The target is the YcxB-like C-terminal domain-containing protein from Agarivorans albus, possibly just one domain of it.

Target sequence: MGKPEATLELESYRFRVASGAGSSEIEWSLIKQVWKFDGLWLLFFSAGEFMTLPTENISGENLEFILTRLEEVGAKVV

Starting antibody Fv, with heavy (HC) and light (LC) chains each numbered sequentially: VH: EVQLQESGPGLVKPGGSLSLSCAASGFSFRVDLESWVRQTPERGLEWVAYIFNIPDYTYAPSTVKGRFTVSRDNAKNTLYLQMNSLTSEDTAVYYCAARSPDSPVQFQYWGQGTLVTVSS VL: DIQMTQSPASLSASVGDRVTITCRASENLYDFLAWYQQKPGKSPKLLVYNGDTLEEGVPSRFSGSGSGTDFSLTISSLQPEDFATYYCQHMDARQATFGSGTKLEIK

Modelled complex:
Amino acid sequence: MGKPEATLELESYRFRVASGAGSSEIEWSLIKQVWKFDGLWLLFFSAGEFMTLPTENISGENLEFILTRLEEVGAKVV
Amino acid sequence: EVQLQESGPGLVKPGGSLSLSCAASGFSFRVDLESWVRQTPERGLEWVAYIFNIPDYTYAPSTVKGRFTVSRDNAKNTLYLQMNSLTSEDTAVYYCAARSPDSPVQFQYWGQGTLVTVSS
Amino acid sequence: DIQMTQSPASLSASVGDRVTITCRASENLYDFLAWYQQKPGKSPKLLVYNGDTLEEGVPSRFSGSGSGTDFSLTISSLQPEDFATYYCQHMDARQATFGSGTKLEIK
Repeated sequence: MGKPEATLELESYRFRVASGAGSSEIEWSLIKQVWKFDGLWLLFFSAGEFMTLPTENISGENLEFILTRLEEVGAKVV
Repeated sequence: EVQLQESGPGLVKPGGSLSLSCAASGFSFRVDLESWVRQTPERGLEWVAYIFNIPDYTYAPSTVKGRFTVSRDNAKNTLYLQMNSLTSEDTAVYYCAARSPDSPVQFQYWGQGTLVTVSS
Repeated sequence: DIQMTQSPASLSASVGDRVTITCRASENLYDFLAWYQQKPGKSPKLLVYNGDTLEEGVPSRFSGSGSGTDFSLTISSLQPEDFATYYCQHMDARQATFGSGTKLEIK
């Protein structure tokens, strides 16, 4: 038994996270703040609600794309 | 229900070291930010150090010029603060504080505080 | 680093008064702001989080408002047990920052 594989699909308006358990589509504009730790980002929808994004398997190009989209919608990146 | 209790007060000479502990009951330190916060009349509440812990990822930055290190022992539900190279400016009441997994950006639980005195 | 200016530093008021305490940040905090009450010899107690959400068990005379850079804590009708020091607080990945405090004293 290993960890479920997950996929990340990046679009201009939103991103999609899919795994064996299901999928979610999330608009970039819903994210208010990002906390960047080494290997892991927290994406906050509000102070009380966030998701985790493991970054160890995401290319630098894709991380740059994600940050660009988040900055365009006014998210605070720390 | 949730209770945090710091170790008893400490007296230490300048340049010395002290280790504080914070025992938890009714709550295990896990997916949230657990912190040490200190207080003096002159500076008020000051964040000292924290440990951020979620499943399979633990992050514990040290923030007071590398002199203070936070750690935890999950088997004992205990958070630690190692303080080295202490000066009189480190004299304060030290609190441990914790946040729930669902609300990681504020301190929902606090210990009763313990006085640390650094003096000759 | 984020600068937080809490006002006033002290305030004298009577039982039954309405008081407002403010916290102003140097940058947008969204709703990442909390308010605490501390009585002498006691640890801080969370009153309000997420800018305007009242913690369970906190009397409804307390309310938080604001988002962004300007936040307020209001007590609509002071009670004897409300005389204490009040702190605002913000947190991000780098640090937790507290306001300097507002001491609320009985007139």

Every structure, gain, loss and tie described here is a computed estimate, not a measurement.

HC I54 rests on target L40, LC Y30 contacts target K32 and the G74 backbone, and LC A93 meets target W35 and F37. Are HC I54D, LC Y30D and LC A93V together expected to enhance or reduce affinity?

Result: They are expected to reduce it, so the starting design remains the running best. No reliable pose emerges. A charge beside hydrophobic L40 may be costly, but this trial cannot separate the substitutions.

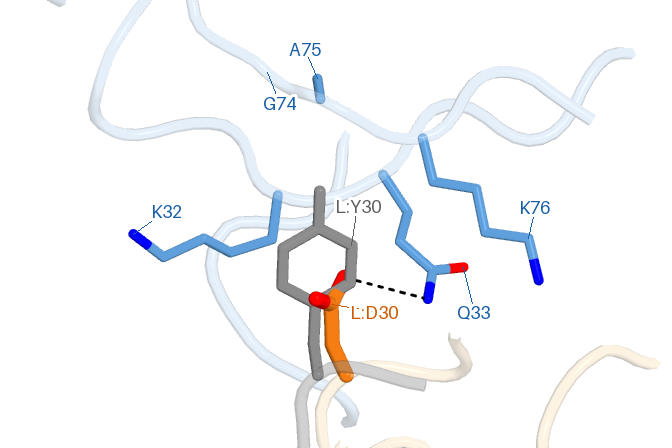
LC Y30D near target K32, Q33 and G74, with the old side chain gray, the new one orange and target residues blue. In every panel, a dashed line is a polar contact in that particular model; the discussion ignores those that don't recur across predictions.

LC L29 has no steady target contact. Does a variant combining LC L29I with the same LC Y30D and A93V bind less well than the running best?

Result: No, it is predicted to bind better, and all three substitutions carry forward. LC D30 still meets target K32 and hydrogen-bonds to Q33, while LC I29 grazes Q33 and K76. LC V93 reaches V78 as well as W35 and F37, perhaps filling this hydrophobic patch better. Suspicion for the previous loss falls on HC I54D, although LC L29I also distinguishes the trials.

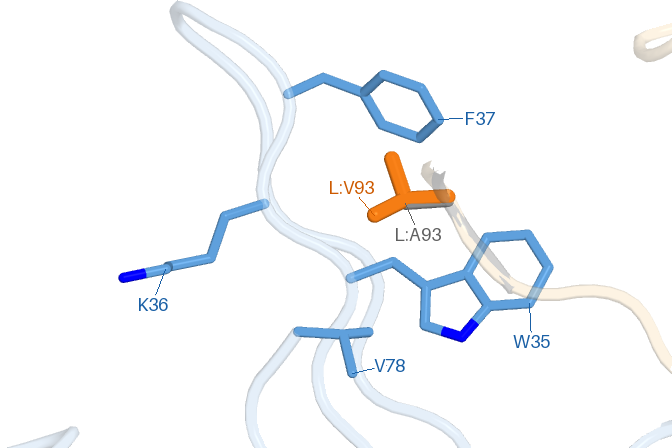
LC A93V beside target W35, F37 and V78.

HC I54 lies on target L40, LC F32 spans target Q33, W35, F44, S46 and A47, and LC D92 touches W35. How would HC I54E, LC F32N and LC D92V change engagement with the target?

Result: Predicted engagement weakens greatly, and the variant is dropped. Its pose is uncertain, but asparagine probably cannot cover the surface that phenylalanine did, and an acid again replaces a hydrophobic contact with L40.

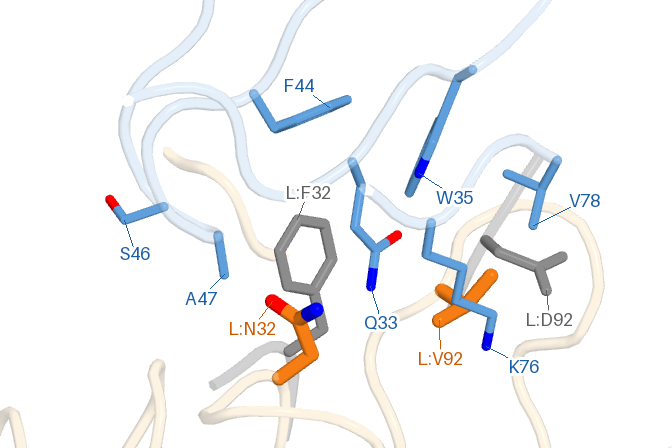
LC F32N and D92V, overlaid on the earlier pose, near target W35, F44 and V78.

HC Y50 packs against target F37, and LC E27 forms a salt bridge with target K76. Is a variant with HC Y50R and LC E27D expected to keep, gain or lose binding?

Result: It is likely to lose a great deal and is set aside, with no dependable pose. Arginine may be a poor substitute for a ring against F37, and the shorter aspartate may struggle to reach K76.

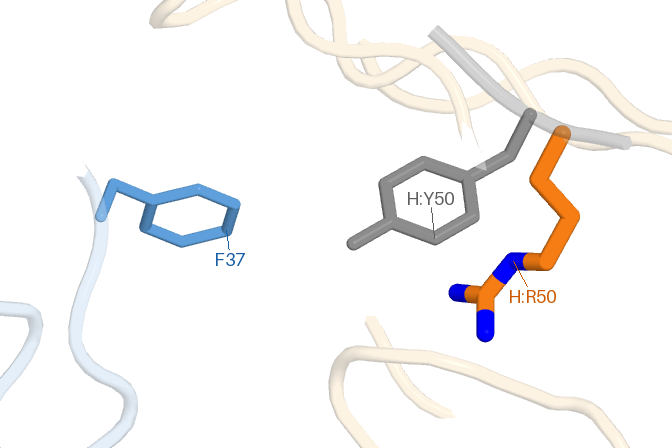
HC Y50R beside target F37.

LC F32 covers the target around W35 and F44, LC N50 contacts target A47 and the G48 backbone, and LC V93 meets W35, F37 and V78. Are LC F32L, N50L and V93F expected to enhance or reduce affinity?

Result: They are expected to reduce it sharply, and none is kept. The model finds no convincing placement. Hydrophobicity alone seems insufficient: the leucines give up a flat ring and a hydrogen-bonding amide, while phenylalanine may crowd the space that valine occupied.

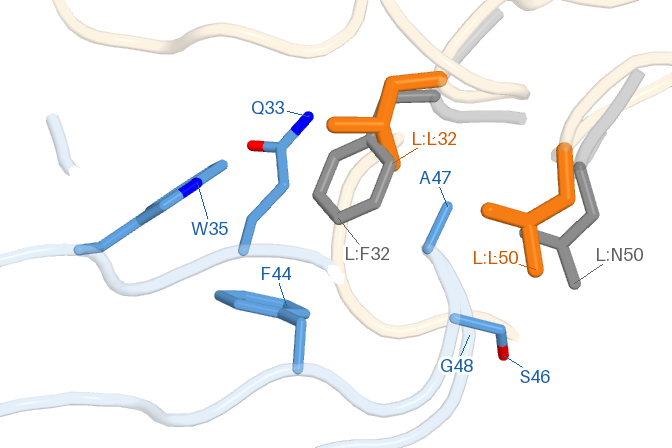
LC F32L and N50L, overlaid on the earlier pose, near target W35, F44, A47 and G48.

HC P55 and S103 make no lasting target contact, and HC Y57 only brushes target D38 and G39. Does the HC P55K, Y57T and S103R variant bind less well than the running best?

Result: No, its predicted binding is better, and it becomes the running best. HC K55 lies against target D38 and forms a salt bridge with E56, while HC Y59 gains a hydrogen bond to the D38 backbone. HC T57 barely reaches D38, and HC R103 has no steady partner. A positive charge between acidic loop residues plausibly helps, though some contacts elsewhere disappear and no substitution is tested alone.

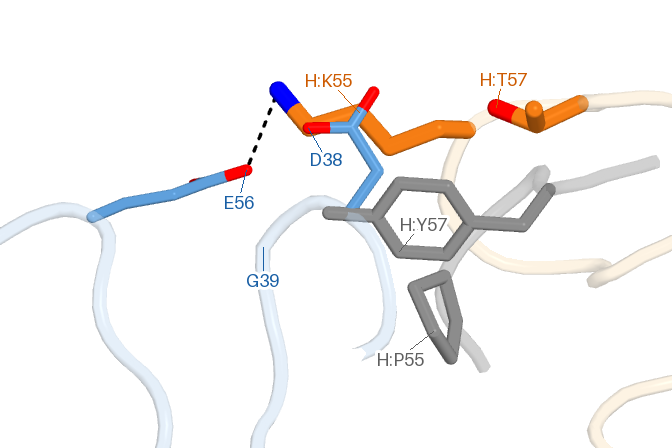
HC Y57T and P55K near target D38, G39 and E56, with the old binder overlaid on the new pose.

HC V105 sits on target W35 and F44. LC D92 meets W35 and V78 and pairs with K76, while LC R94 skims V78. How would HC V105I, LC D92E and LC R94G change engagement?

Result: Modelled engagement becomes much weaker, so the running best stands. HC I105 keeps the same partners, and LC E92 keeps W35 and K76, but neither LC E92 nor G94 holds V78. The light chain gains contacts elsewhere, while HC L33 and Y50 leave target F37 and HC F52 leaves L40. The larger side chains may shift the heavy chain off that patch.

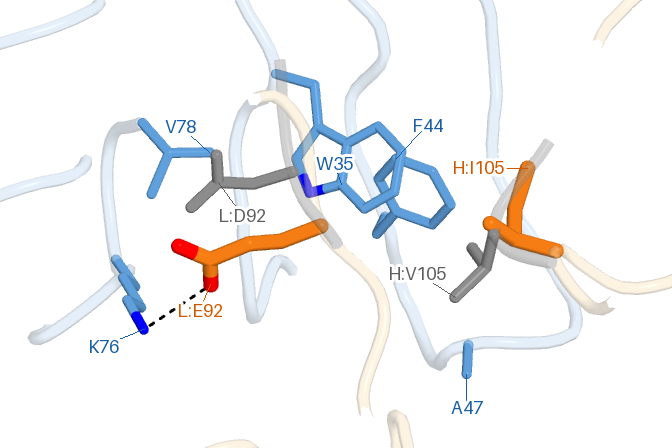
HC V105I and LC D92E near target W35, F44, K76 and V78.

HC V105 contacts target W35 and F44, LC E27 pairs with target K76, and LC D31 rests on target A47, hydrogen-bonding to its backbone. Should HC V105I, LC E27M and LC D31V keep, gain or lose binding?

Result: A large loss is predicted, without a trustworthy pose, and they are discarded. Methionine cannot form the salt bridge, nor valine the side-chain hydrogen bond. HC V105I recurs in a poor variant, but its own effect remains unknown.

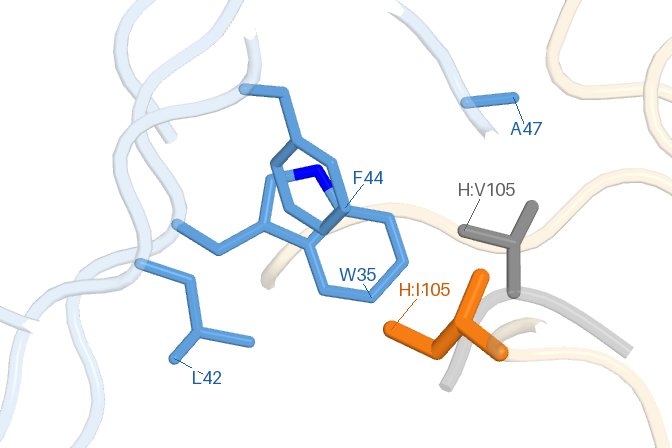
HC V105I, overlaid on the earlier pose, near target W35, F44 and A47.

HC P101 just reaches target F50, and HC V105 lies against target W35 and F44. Are HC P101L and V105T expected to enhance or reduce affinity?

Result: They are expected to enhance it, and both join the running best. HC L101 lightly touches target F37, L40, L42 and F50. HC T105 keeps W35 and F44 and adds A47, while HC I54 leaves L40. Leucine may extend the hydrophobic cover while threonine preserves valine's compact shape, but the credit cannot be divided.

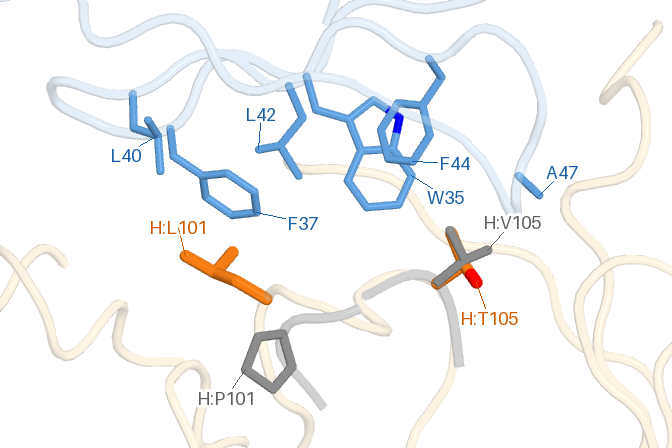
HC V105T and P101L among target W35, F37, L40, L42, F44 and A47.

HC F52 packs against target F37 and L40, and LC N50 against target A47. Does the HC F52H and LC N50D variant bind less well than the running best?

Result: Yes, it is predicted to bind less well and is not retained. LC D50 adds a hydrogen bond to the target's G48 backbone, but HC H52 loses L40, HC Y50 loses F37, and HC Y59 loses its bond to D38. A smaller, more polar ring may suit this hydrophobic patch less well.

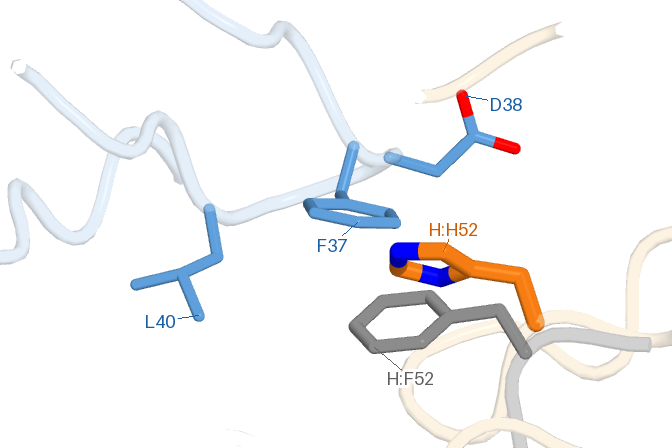
HC F52H beside target F37, D38 and L40.

HC F52 covers target F37 and L40, HC Y59 bonds to the target's D38 backbone, and LC D92 contacts target W35, V78 and K76. How would HC F52Y, HC Y59R and LC D92G change engagement?

Result: Computed engagement falls steeply, leaving the running best unchanged. HC Y52 keeps F37 and bonds to the K36 backbone but loses L40. HC R59 finds no steady partner, and LC G92 scarcely touches W35. The salt bridges from LC D92 and HC K55 vanish, which may outweigh one regained between LC E27 and K76.

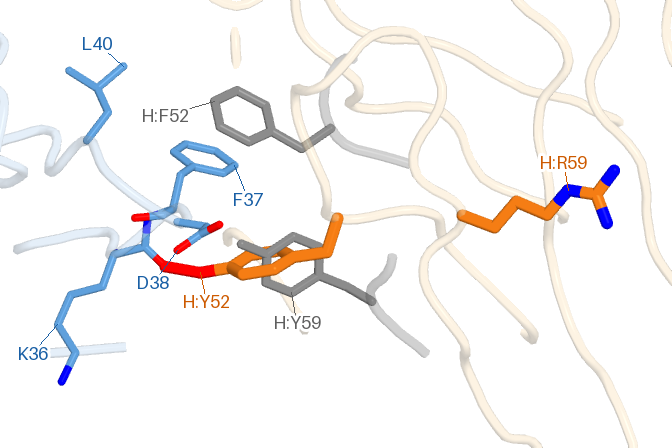
HC F52Y and Y59R near target K36, F37, D38 and L40.

With the same HC F52 and Y59 contacts at stake, is the HC F52Y and Y59V variant expected to keep, gain or lose binding?

Result: It is likely to keep about the same binding and is not adopted. HC V59 makes no steady contact, but HC Y52 holds target F37 and bonds to the D38 backbone, perhaps compensating. Tyrosine seems tolerable here despite several lost contacts, so the previous drop more likely involves HC Y59R or LC D92G.

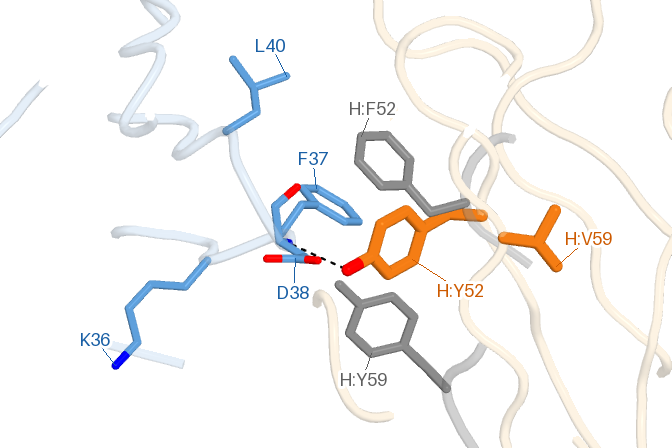
HC F52Y and Y59V near target K36, F37, D38 and L40.

HC L33 presses on target F37, and HC D102 grazes target F50. Are HC L33N and D102N expected to enhance or reduce affinity?

Result: They are expected to reduce it, and neither carries forward. HC N102 still grazes F50 and LC E27 regains target K76, but HC N33 now hardly reaches F37. Trading hydrophobic packing for a polar amide is the likelier cost.

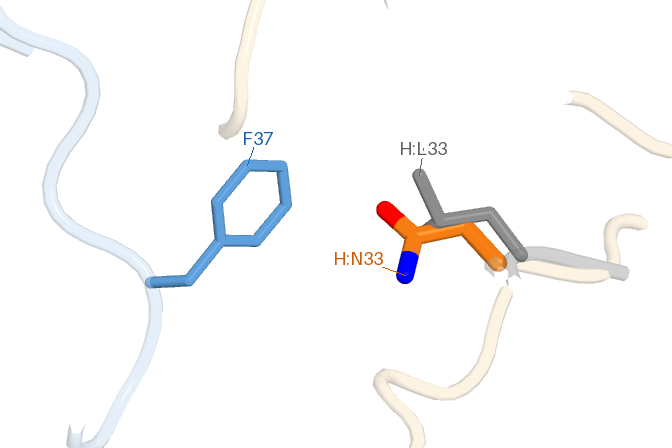
HC L33N beside target F37.

LC D31 touches target A47 and bonds to its backbone, while LC R94 skims target V78. Does the LC D31H and R94L variant bind less well than the running best?

Result: Yes, far less well in the prediction, so it is dropped. Histidine may fit poorly against the A47 loop, but with no reliable pose, contacts cannot settle the cause.

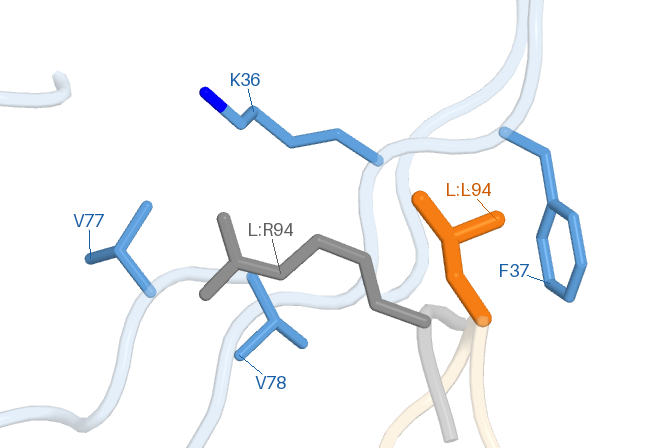
LC R94L, overlaid on the earlier pose, near target K36, F37 and V78.

HC T57 touches and hydrogen-bonds to target D38, LC D31 holds target A47, and LC F32 spreads across the surface around W35 and F44. How would HC T57L, LC D31N and LC F32T change engagement?

Result: Predicted engagement is greatly weakened, the pose is unresolved, and the variant is not kept. Leucine lacks the hydroxyl for D38, asparagine removes a charge, and threonine covers much less surface than phenylalanine. Any of these could contribute.

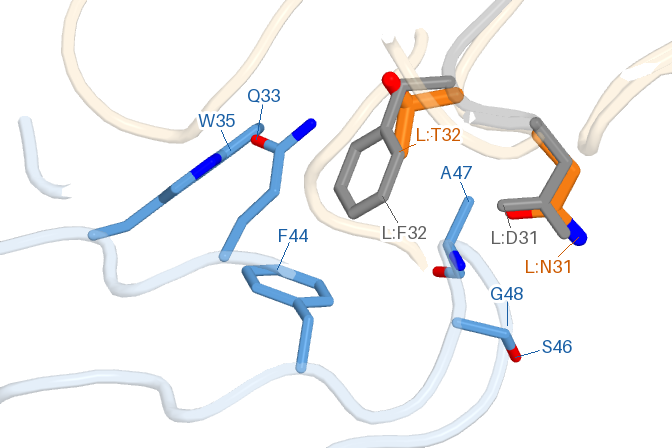
LC F32T and D31N, overlaid on the earlier pose, near target W35, F44 and A47.

The best design overall carries HC P55K, Y57T, P101L, S103R and V105T with LC L29I, Y30D and A93V. It is predicted to bind far better than the start, with a confidently modelled interface.

Final sequence: VH: EVQLQESGPGLVKPGGSLSLSCAASGFSFRVDLESWVRQTPERGLEWVAYIFNIKDTTYAPSTVKGRFTVSRDNAKNTLYLQMNSLTSEDTAVYYCAARSLDRPTQFQYWGQGTLVTVSS VL: DIQMTQSPASLSASVGDRVTITCRASENIDDFLAWYQQKPGKSPKLLVYNGDTLEEGVPSRFSGSGSGTDFSLTISSLQPEDFATYYCQHMDVRQATFGSGTKLEIK

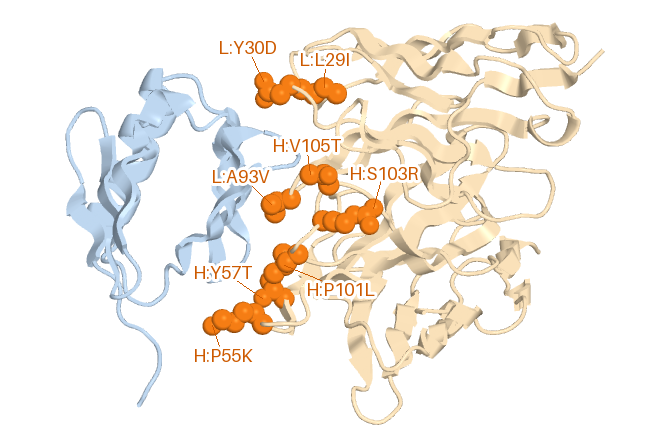
The final complex, with the target pale blue, the binder pale orange and side chains that differ from the start as orange spheres.

What does this target want from a binder? The predictions favor close packing over its hydrophobic strands. Target F37 and L40 take hydrophobic and aromatic cover from HC L33, Y50 and F52, with tyrosine also tolerated at HC 52. The surface from W35 to F44 and F50 takes the ring of LC F32 and compact residues at HC P104, HC T105 and LC V93.

Around that core, the predictions favor matched polar partners: HC K55 for target E56, HC T57 for D38, LC D30 for Q33, LC D31 for the A47 backbone and LC D92 for K76. They argue against acids at HC 54, polar replacements at HC 33, 50 and 52 that sacrifice packing, isoleucine at HC 105, and replacing LC D31, F32 or D92. Because substitutions always came in groups, each of these preferences remains an inference.